Interviewer: The target is a DUF1934 domain-containing protein from Bacillaceae: MGRKGRVKVKGKQGIPVSIDFETLIKDPHGRDKISFQANGLYYKKDDVSYLLFDENHEDRKIKATMKIGKGEVTIIRNGGVMMRHQYRVNETTEGTFSNELGVFQTKAYTKKLQFLVSEGPLKGVLQLGYKLFVGDENAGSYNITVSIKEATI

The starting nanobody, numbered sequentially along its chain, is: EVQLVESGGGVVQPGGSLRLSCAASGFNFMPSNLYWYRQAAGIERELIAAIAGKTQAGYVDSVKGRFTISRDNSENTMYLQMNSLRAEDTGLYYCARLDLQWFRSGASDGDPDSWGQGTLVTVSS

The predicted pose of the binder on its target:
Amino acid sequence: MGRKGRVKVKGKQGIPVSIDFETLIKDPHGRDKISFQANGLYYKKDDVSYLLFDENHEDRKIKATMKIGKGEVTIIRNGGVMMRHQYRVNETTEGTFSNELGVFQTKAYTKKLQFLVSEGPLKGVLQLGYKLFVGDENAGSYNITVSIKEATI
Amino acid sequence: EVQLVESGGGVVQPGGSLRLSCAASGFNFMPSNLYWYRQAAGIERELIAAIAGKTQAGYVDSVKGRFTISRDNSENTMYLQMNSLRAEDTGLYYCARLDLQWFRSGASDGDPDSWGQGTLVTVSS
């Protein structure tokens, strides 16, 4: 840990966490599994959990924010392409991504959303399952598992 | 493994038309965002057109109204219809793929996760 183990976020302290991501993708053309690890900050305000982290993919860095509420998750990713998705359980919600050519729309129907977290030490698991639509076309089912735990040295 | 193969380039007079094709394999074609880039001699590749789904398209101002991006998911092929071509449209044209799904590799600001070899378009009288 090297420093105090906490970092300020807009005047609030965040808890350093290690993060494991796993995405299972199913569509008519096959199945795929993507996983990676990241380090970030966790904090909670007014019963909403926030997870801030960088995704590092070789020569690429994406800044990501997850806002996790009851029955709802908002994900924002910024790394040259801005992506914003809101997911509400049992609802079809709209998402966007944008670049220098414009703003593009997606839709997701969220089938599963569960976030379980305990403290002392901090551990949590987010499970997010949704069907993605690009235009009117089914683009597959996505099951994301995000595991967090308090960072140690 | 992802493969993208461009075709349809050639030599054309100013004001002429060309239709480029990008044949794709090795990935789920439907959910991917597909892109056309071009590279003139001595400069970096520039993003010129993007398509999301079947109908959501975006274009850089210099080609807007002249170029049309489209896709045929039954043939795993993306197209770029280029009309009213100008000398400044000369260059190598690349198709590229970026996944818009969370945590798939290749989401980046200037390095799509898959590229073709390019097809040359020369506009000269």
């Amino acid at each position: 840990m090297g420093r105090k183990g906490r970092v300020k976020v807009k005047g609030k302290q965040g808890i350093p966490v290690s993060i494991d991501f796993e995405t299972l993708i199913k569509d008519p053309h096959g199945r795929d599994k993507i996983s990676f690890q990241a380090n970030g900050l966790y904090y909670k305000k007014d019963d909403v959990s926030y997870l801030l982290f960088d995704e590092n993919h070789e020569d690429r860095k994406i800044k990501a924010t997850m806002k996790i509420g009851k029955g709802e998750v908002t994900i924002i990713r910024n790394g040259g392409v801005m992506m914003r998705h809101q997911y509400r359980v049992n609802e079809t919600t709209e998402g966007t991504f944008s670049n220098e050519l414009g703003v593009f729309q997606t839709k997701a129907y969220t089938k599963k959303l569960q976030f379980l977290v305990s403290e002392g030490p901090l551990k949590g698991v987010l499970q997010l399952g949704y069907k993605l639509f690009v235009g009117d076309e089914n683009a597959g089912s996505y099951n994301i598992t995000v595991s967090i735990k308090e960072a140690t040295i | 493994e992802v493969q993208l193969v461009e075709s349809g380039g050639g030599v054309v007079q100013p004001g002429g038309s060309l239709r480029l094709s990008c044949a794709a394999s090795g990935f789920n074609f439907m959910p991917s965002n597909l892109y056309w880039y071009r590279q003139a001699a001595g400069i970096e590749r520039e993003l010129i057109a993007a398509i999301a789904g079947k109908t959501q398209a975006g274009y850089v101002d210099s080609v807007k109204g002249r170029f049309t991006i489209s896709r045929d998911n039954s043939e795993n092929t993306m197209y770029l219809q280029m009309n009213s071509l100008r000398a400044e449209d000369t260059g190598l044209y690349y198709c590229a793929r970026l996944d818009l799904q969370w945590f798939r590799s290749g989401a980046s600001d200037g390095d799509p996760d898959s590229w073709g070899q390019g097809t040359l378009v020369t506009v000269s009288s």

Designer: Every structure here is predicted, and every outcome reflects a computed interface score rather than a measurement.

Interviewer: What does D109G do to the binder?

Designer: D109G leaves the score about level. In CDR3, the aspartate only grazes target G79 and G80, while glycine makes a backbone hydrogen bond to target R60 with no evident benefit. The starting sequence remains the working design.

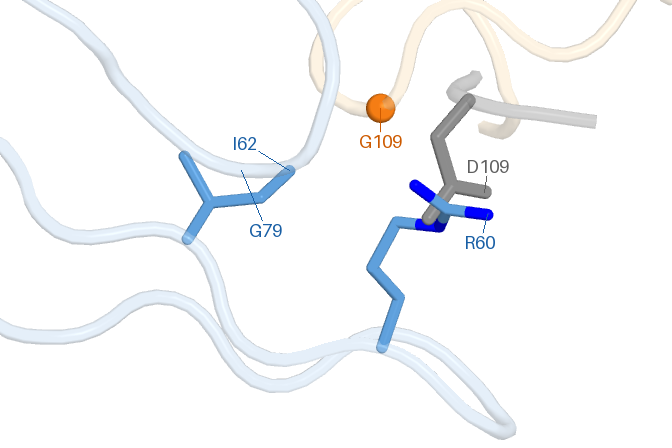
D109G near target R60, I62 and G79, with the old side chain gray, the new one orange and target residues blue. In every panel, a dashed line is a polar contact in that particular model; the text follows the consensus of the predictions, so the two can differ.

Interviewer: What about G106Q together with D109W?

Designer: That pair also makes little difference. Binder residue 106 gains faint contacts, and W109 settles against target V81, F97, N99 and F104. However, the pose shifts and binder W102 leaves target I144, so gains and losses may cancel. Neither edit is kept.

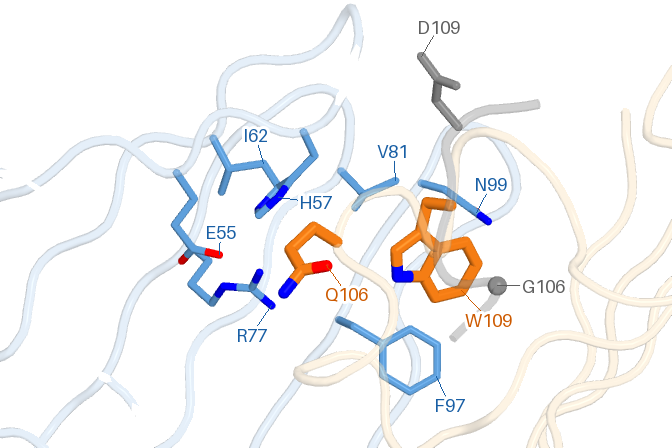
G106Q and D109W with target E55, H57, R77, V81 and F97.

Interviewer: How does A50M fare in CDR2?

Designer: With A50M the modelled interface improves, and this becomes the working design. Alanine touches only target F104, whereas the longer methionine also reaches F97, plausibly covering more of this aromatic patch. The pose shifts too, adding a backbone hydrogen bond between binder Y59 and target L101, so the benefit may be partly indirect.

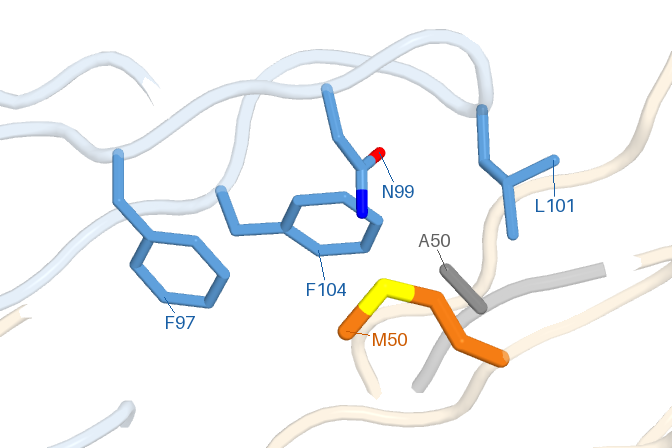
A50M beside target F97, N99, L101 and F104.

Interviewer: And N33M, in CDR1?

Designer: N33M is predicted to bind better and is kept. Asparagine scarcely reaches target F97, but methionine lies against both F97 and F104, whose rings probably prefer a flexible, nonpolar neighbour. The binder also moves, bringing its N28 into a hydrogen bond with target D27.

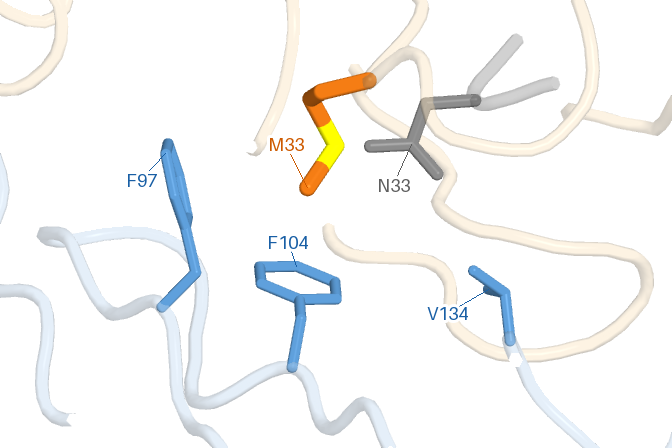
N33M with target F97, F104 and V134.

Interviewer: What happens with F103V in CDR3?

Designer: F103V is inferior by the score and is dropped. The phenylalanine spans target T23, I25, I34, Y142 and I144. Valine instead meets target M83 and bonds through its backbone to R77, which apparently cannot replace that broad, largely hydrophobic contact.

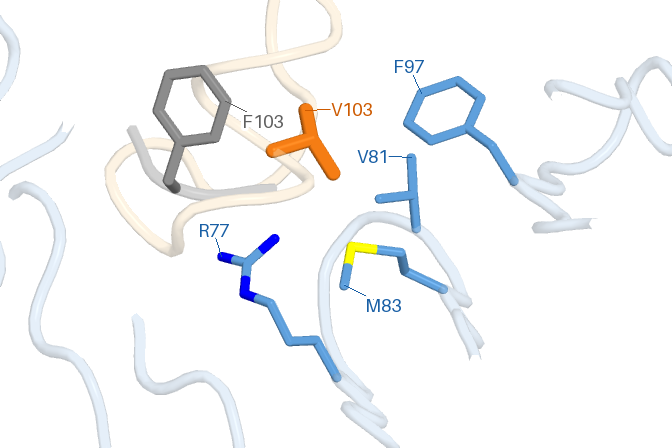
F103V near target R77, V81, M83 and F97.

Interviewer: And F103S at the same position?

Designer: The modelled interface deteriorates with F103S, so phenylalanine stays. Serine merely brushes target I34 and H57, and seems too small and polar to stand in for the ring. As with valine, binder Q101 loses its hydrogen bond to target Y142.

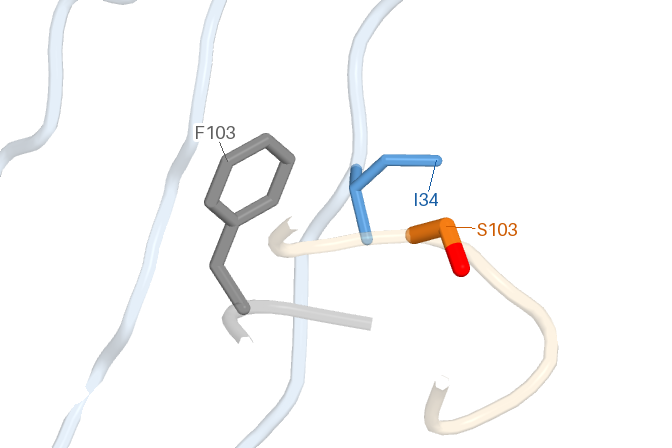
F103S beside target I34.

Interviewer: Next door, what does W102F do?

Designer: W102F is predicted to bind worse and is set aside. In this pose, tryptophan nestles among target F21, M66, I75, H85 and I144 and hydrogen-bonds to Y87 and R77. Phenylalanine retains only I75 and I144. Its smaller ring and lack of a side-chain donor probably both matter.

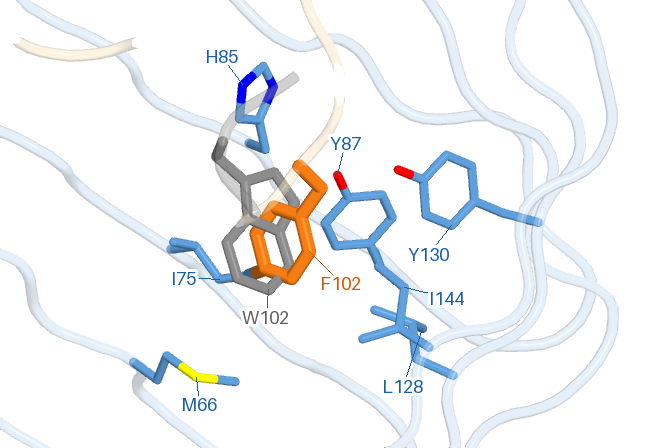
W102F among target M66, I75, H85, Y87 and I144.

Interviewer: How does the step combining G58N and R104F turn out?

Designer: The combination is superior by the score, and both edits carry forward. In CDR2, asparagine turns glycine's glancing contacts into packing against target L101, G102 and F104, and hydrogen-bonds to the V103 backbone. In CDR3, arginine contacts target I34 and R77, while its replacement lies against target M83, F97, T106 and L132, a mostly nonpolar surface suited to a ring. The edits arrive together and the pose shifts, so neither can be credited alone.

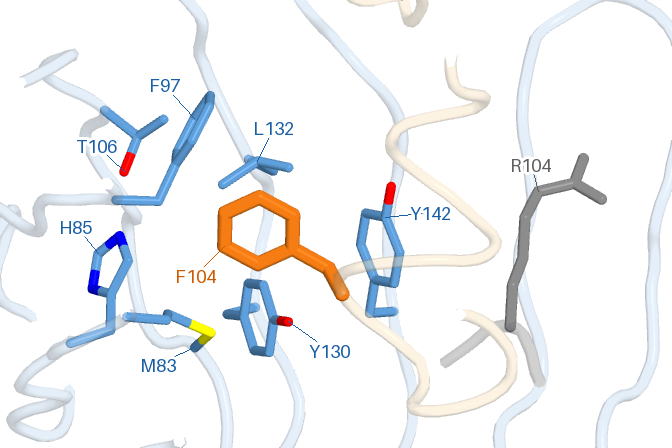
R104F with target M83, F97, T106 and L132.

Interviewer: What about A57L in CDR2?

Designer: A57L makes the modelled interface deteriorate, so alanine stays. Neither side chain has a lasting contact with the target. Neighbouring binder N58 loses its bond to the target V103 backbone, which suggests an indirect effect on the loop.

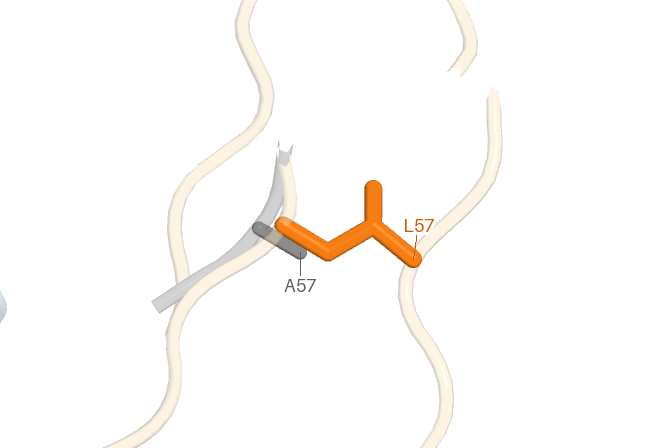
A57L, with no target residue close enough to draw.

Interviewer: Back in CDR3, how does F103Q compare?

Designer: Predicted binding is worse with F103Q, and it is discarded. By now the ring rests on target R77, V81, M83 and F97, whereas glutamine, in a shifted pose, packs only against target L132. Considering valine and serine too, this position seems to need a large hydrophobic side chain.

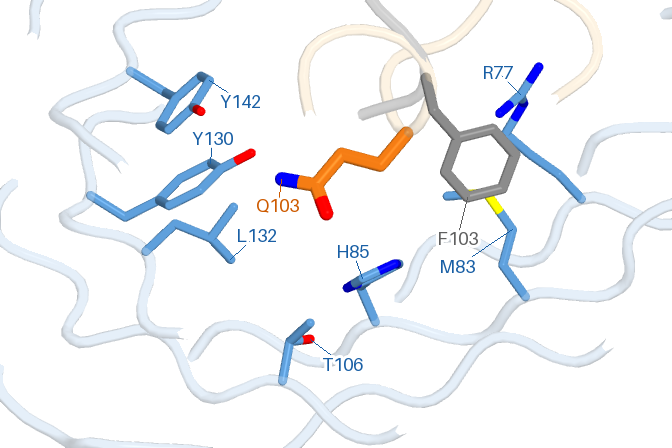
F103Q near target R77, M83 and L132.

Interviewer: Does Y59F change anything?

Designer: Y59F scores about the same and is not adopted. Either ring at this CDR2 position just skims target L101, so the hydroxyl appears to contribute little.

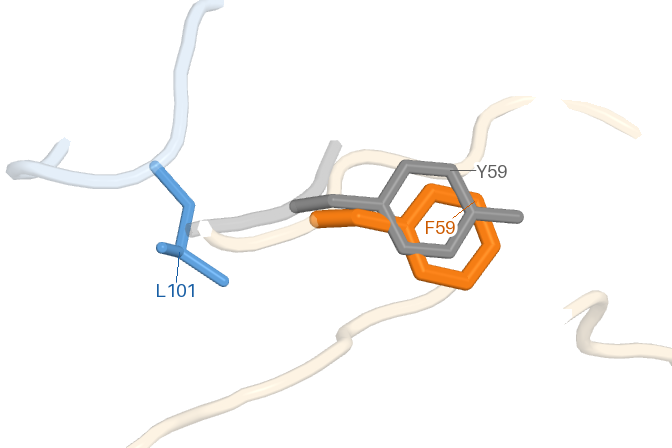
Y59F beside target L101.

Interviewer: What if M50A restores the original alanine?

Designer: M50A is superior by the score and enters the working design. Methionine at this stage touches target N99, L101 and F104, and alanine keeps only F104. Elsewhere, binder L47 gains target E100, and binder Q101 hydrogen-bonds to the target A139 backbone. With binder M33 and F104 now covering target F97, the extra bulk may have lost its use. An edit's value can depend on the edits around it.

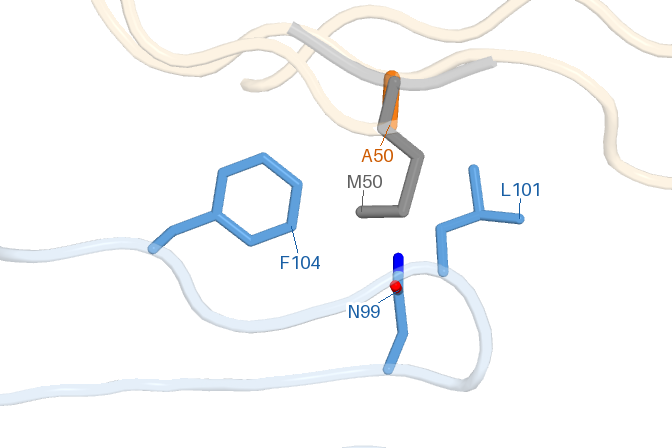
M50A with target N99, L101 and F104.

Interviewer: And A52W, nearby in CDR2?

Designer: A52W is predicted to bind worse, so it is left out. Alanine touches target F104, and tryptophan adds F97, T106 and V134. These contacts don't explain the decline, though crowding is possible.

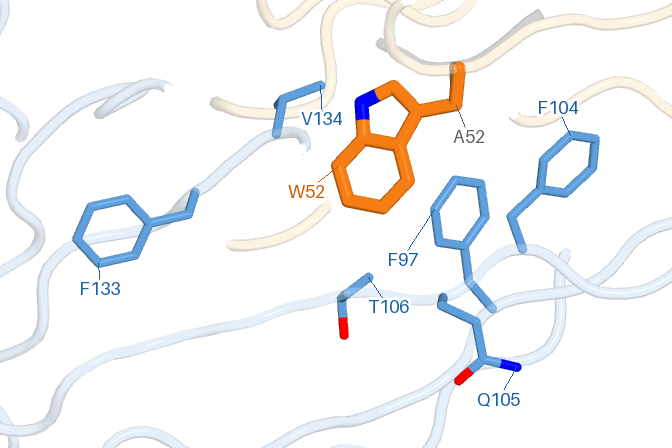
A52W among target F97, F104, T106 and V134.

Interviewer: What comes of N58R?

Designer: N58R is roughly a tie, and asparagine stays. Arginine gives up target G102 but preserves the packing against L101 and F104 and the hydrogen bond to the V103 backbone. Those shared interactions may matter more than length or charge.

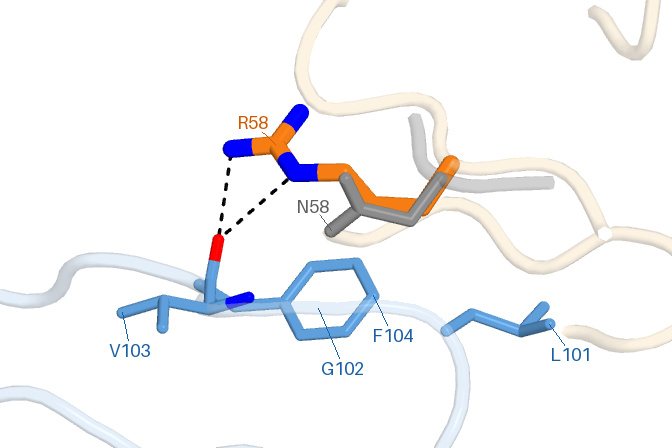
N58R beside target L101, G102, V103 and F104.

Interviewer: How about G53W?

Designer: Under G53W the modelled interface deteriorates, and glycine is retained. This CDR2 glycine hardly meets target V134, while tryptophan covers V134, E137 and A139. Binder M30 and P31 lose their respective contacts with E137 and A139, so the ring may be displacing CDR1.

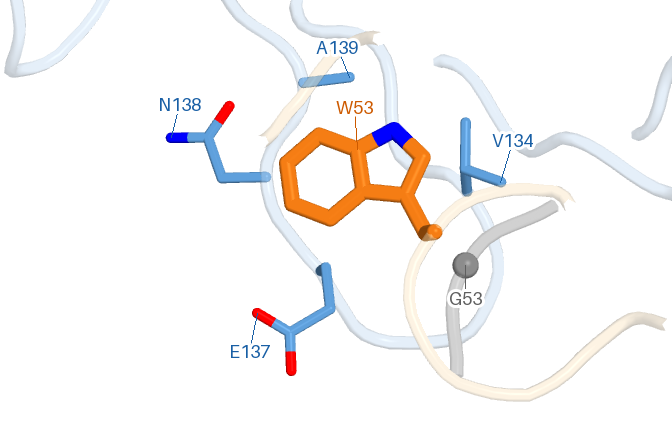
G53W with target V134, E137, N138 and A139.

Interviewer: What do M30R and W102L do together?

Designer: Together they leave the score essentially unchanged, and neither is kept. In CDR1, methionine rests on target E137 and A139, while arginine only grazes E137 despite its opposite charge. Binder W102 now packs against just target I34, which leucine also manages. Its departure from the earlier pocket may explain why replacement is tolerated here.

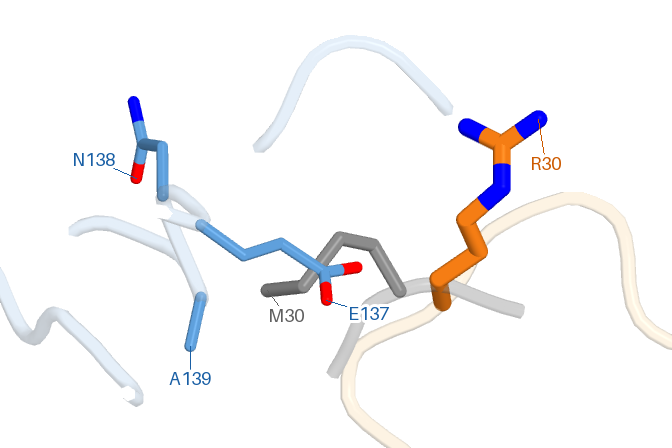
M30R near target E137, N138 and A139.

Interviewer: And M33W with G110W?

Designer: That pair is far inferior by the score and is rejected. W33 touches the same target rings as methionine, F97 and F104. In CDR3, residue 110 goes from brushing target V81 to pressing against R60, I62, R77, V81 and F97, while binder L100, Q101 and F103 each lose a contact. The added bulk may disrupt the existing fit, but the blame cannot be assigned to either edit alone.

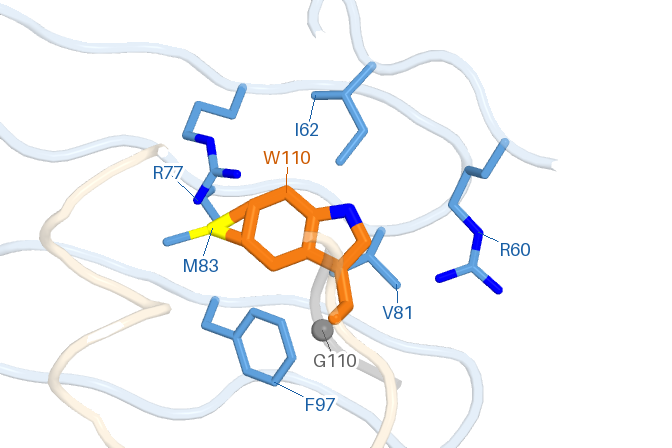
G110W among target R60, I62, R77, V81 and F97.

Interviewer: Which design is best overall?

Designer: The one carrying N33M, G58N and R104F, with alanine back at position 50. It is far superior to the start by the score, and its interface is predicted with confidence.

Its sequence is: EVQLVESGGGVVQPGGSLRLSCAASGFNFMPSMLYWYRQAAGIERELIAAIAGKTQANYVDSVKGRFTISRDNSENTMYLQMNSLRAEDTGLYYCARLDLQWFFSGASDGDPDSWGQGTLVTVSS

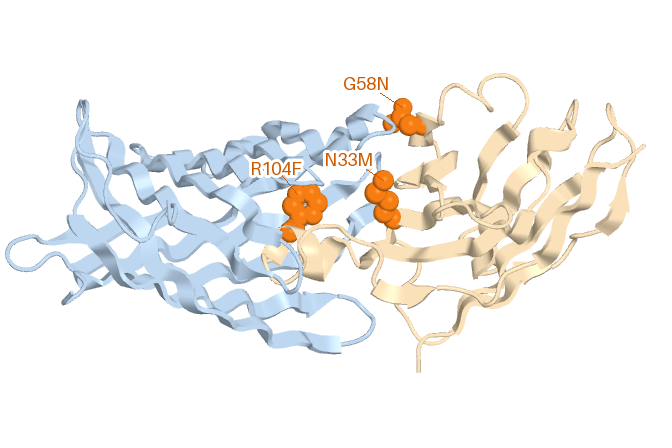
The whole final complex, with the target pale blue, the binder pale orange and the side chains that differ from the start as orange spheres.

Interviewer: What does this target want from a binder?

Designer: The predictions favor hydrophobic cover for target F97 and F104 and the adjoining M83 and L132. On the binder, that means a flexible methionine at 33 and phenylalanine at 103. They also favor phenylalanine at 104 in combination with a residue at 58, asparagine or arginine, that can hydrogen-bond to the target V103 backbone. Around this core, the model places binder N28 and Q101 in hydrogen bonds with target D27, and binder D109 and D111 in salt bridges with target R60, though no step establishes their worth.

Binder position 102 prefers tryptophan to phenylalanine when it sits in the pocket, but seems to accept leucine in the final pose. Once the core is filled, the predictions favor keeping binder 50, 52, 53 and 57 small. They disfavor smaller or polar residues at 103 and paired tryptophans at 33 and 110, and extra contacts from a bulky side chain do not reliably improve the modelled interface.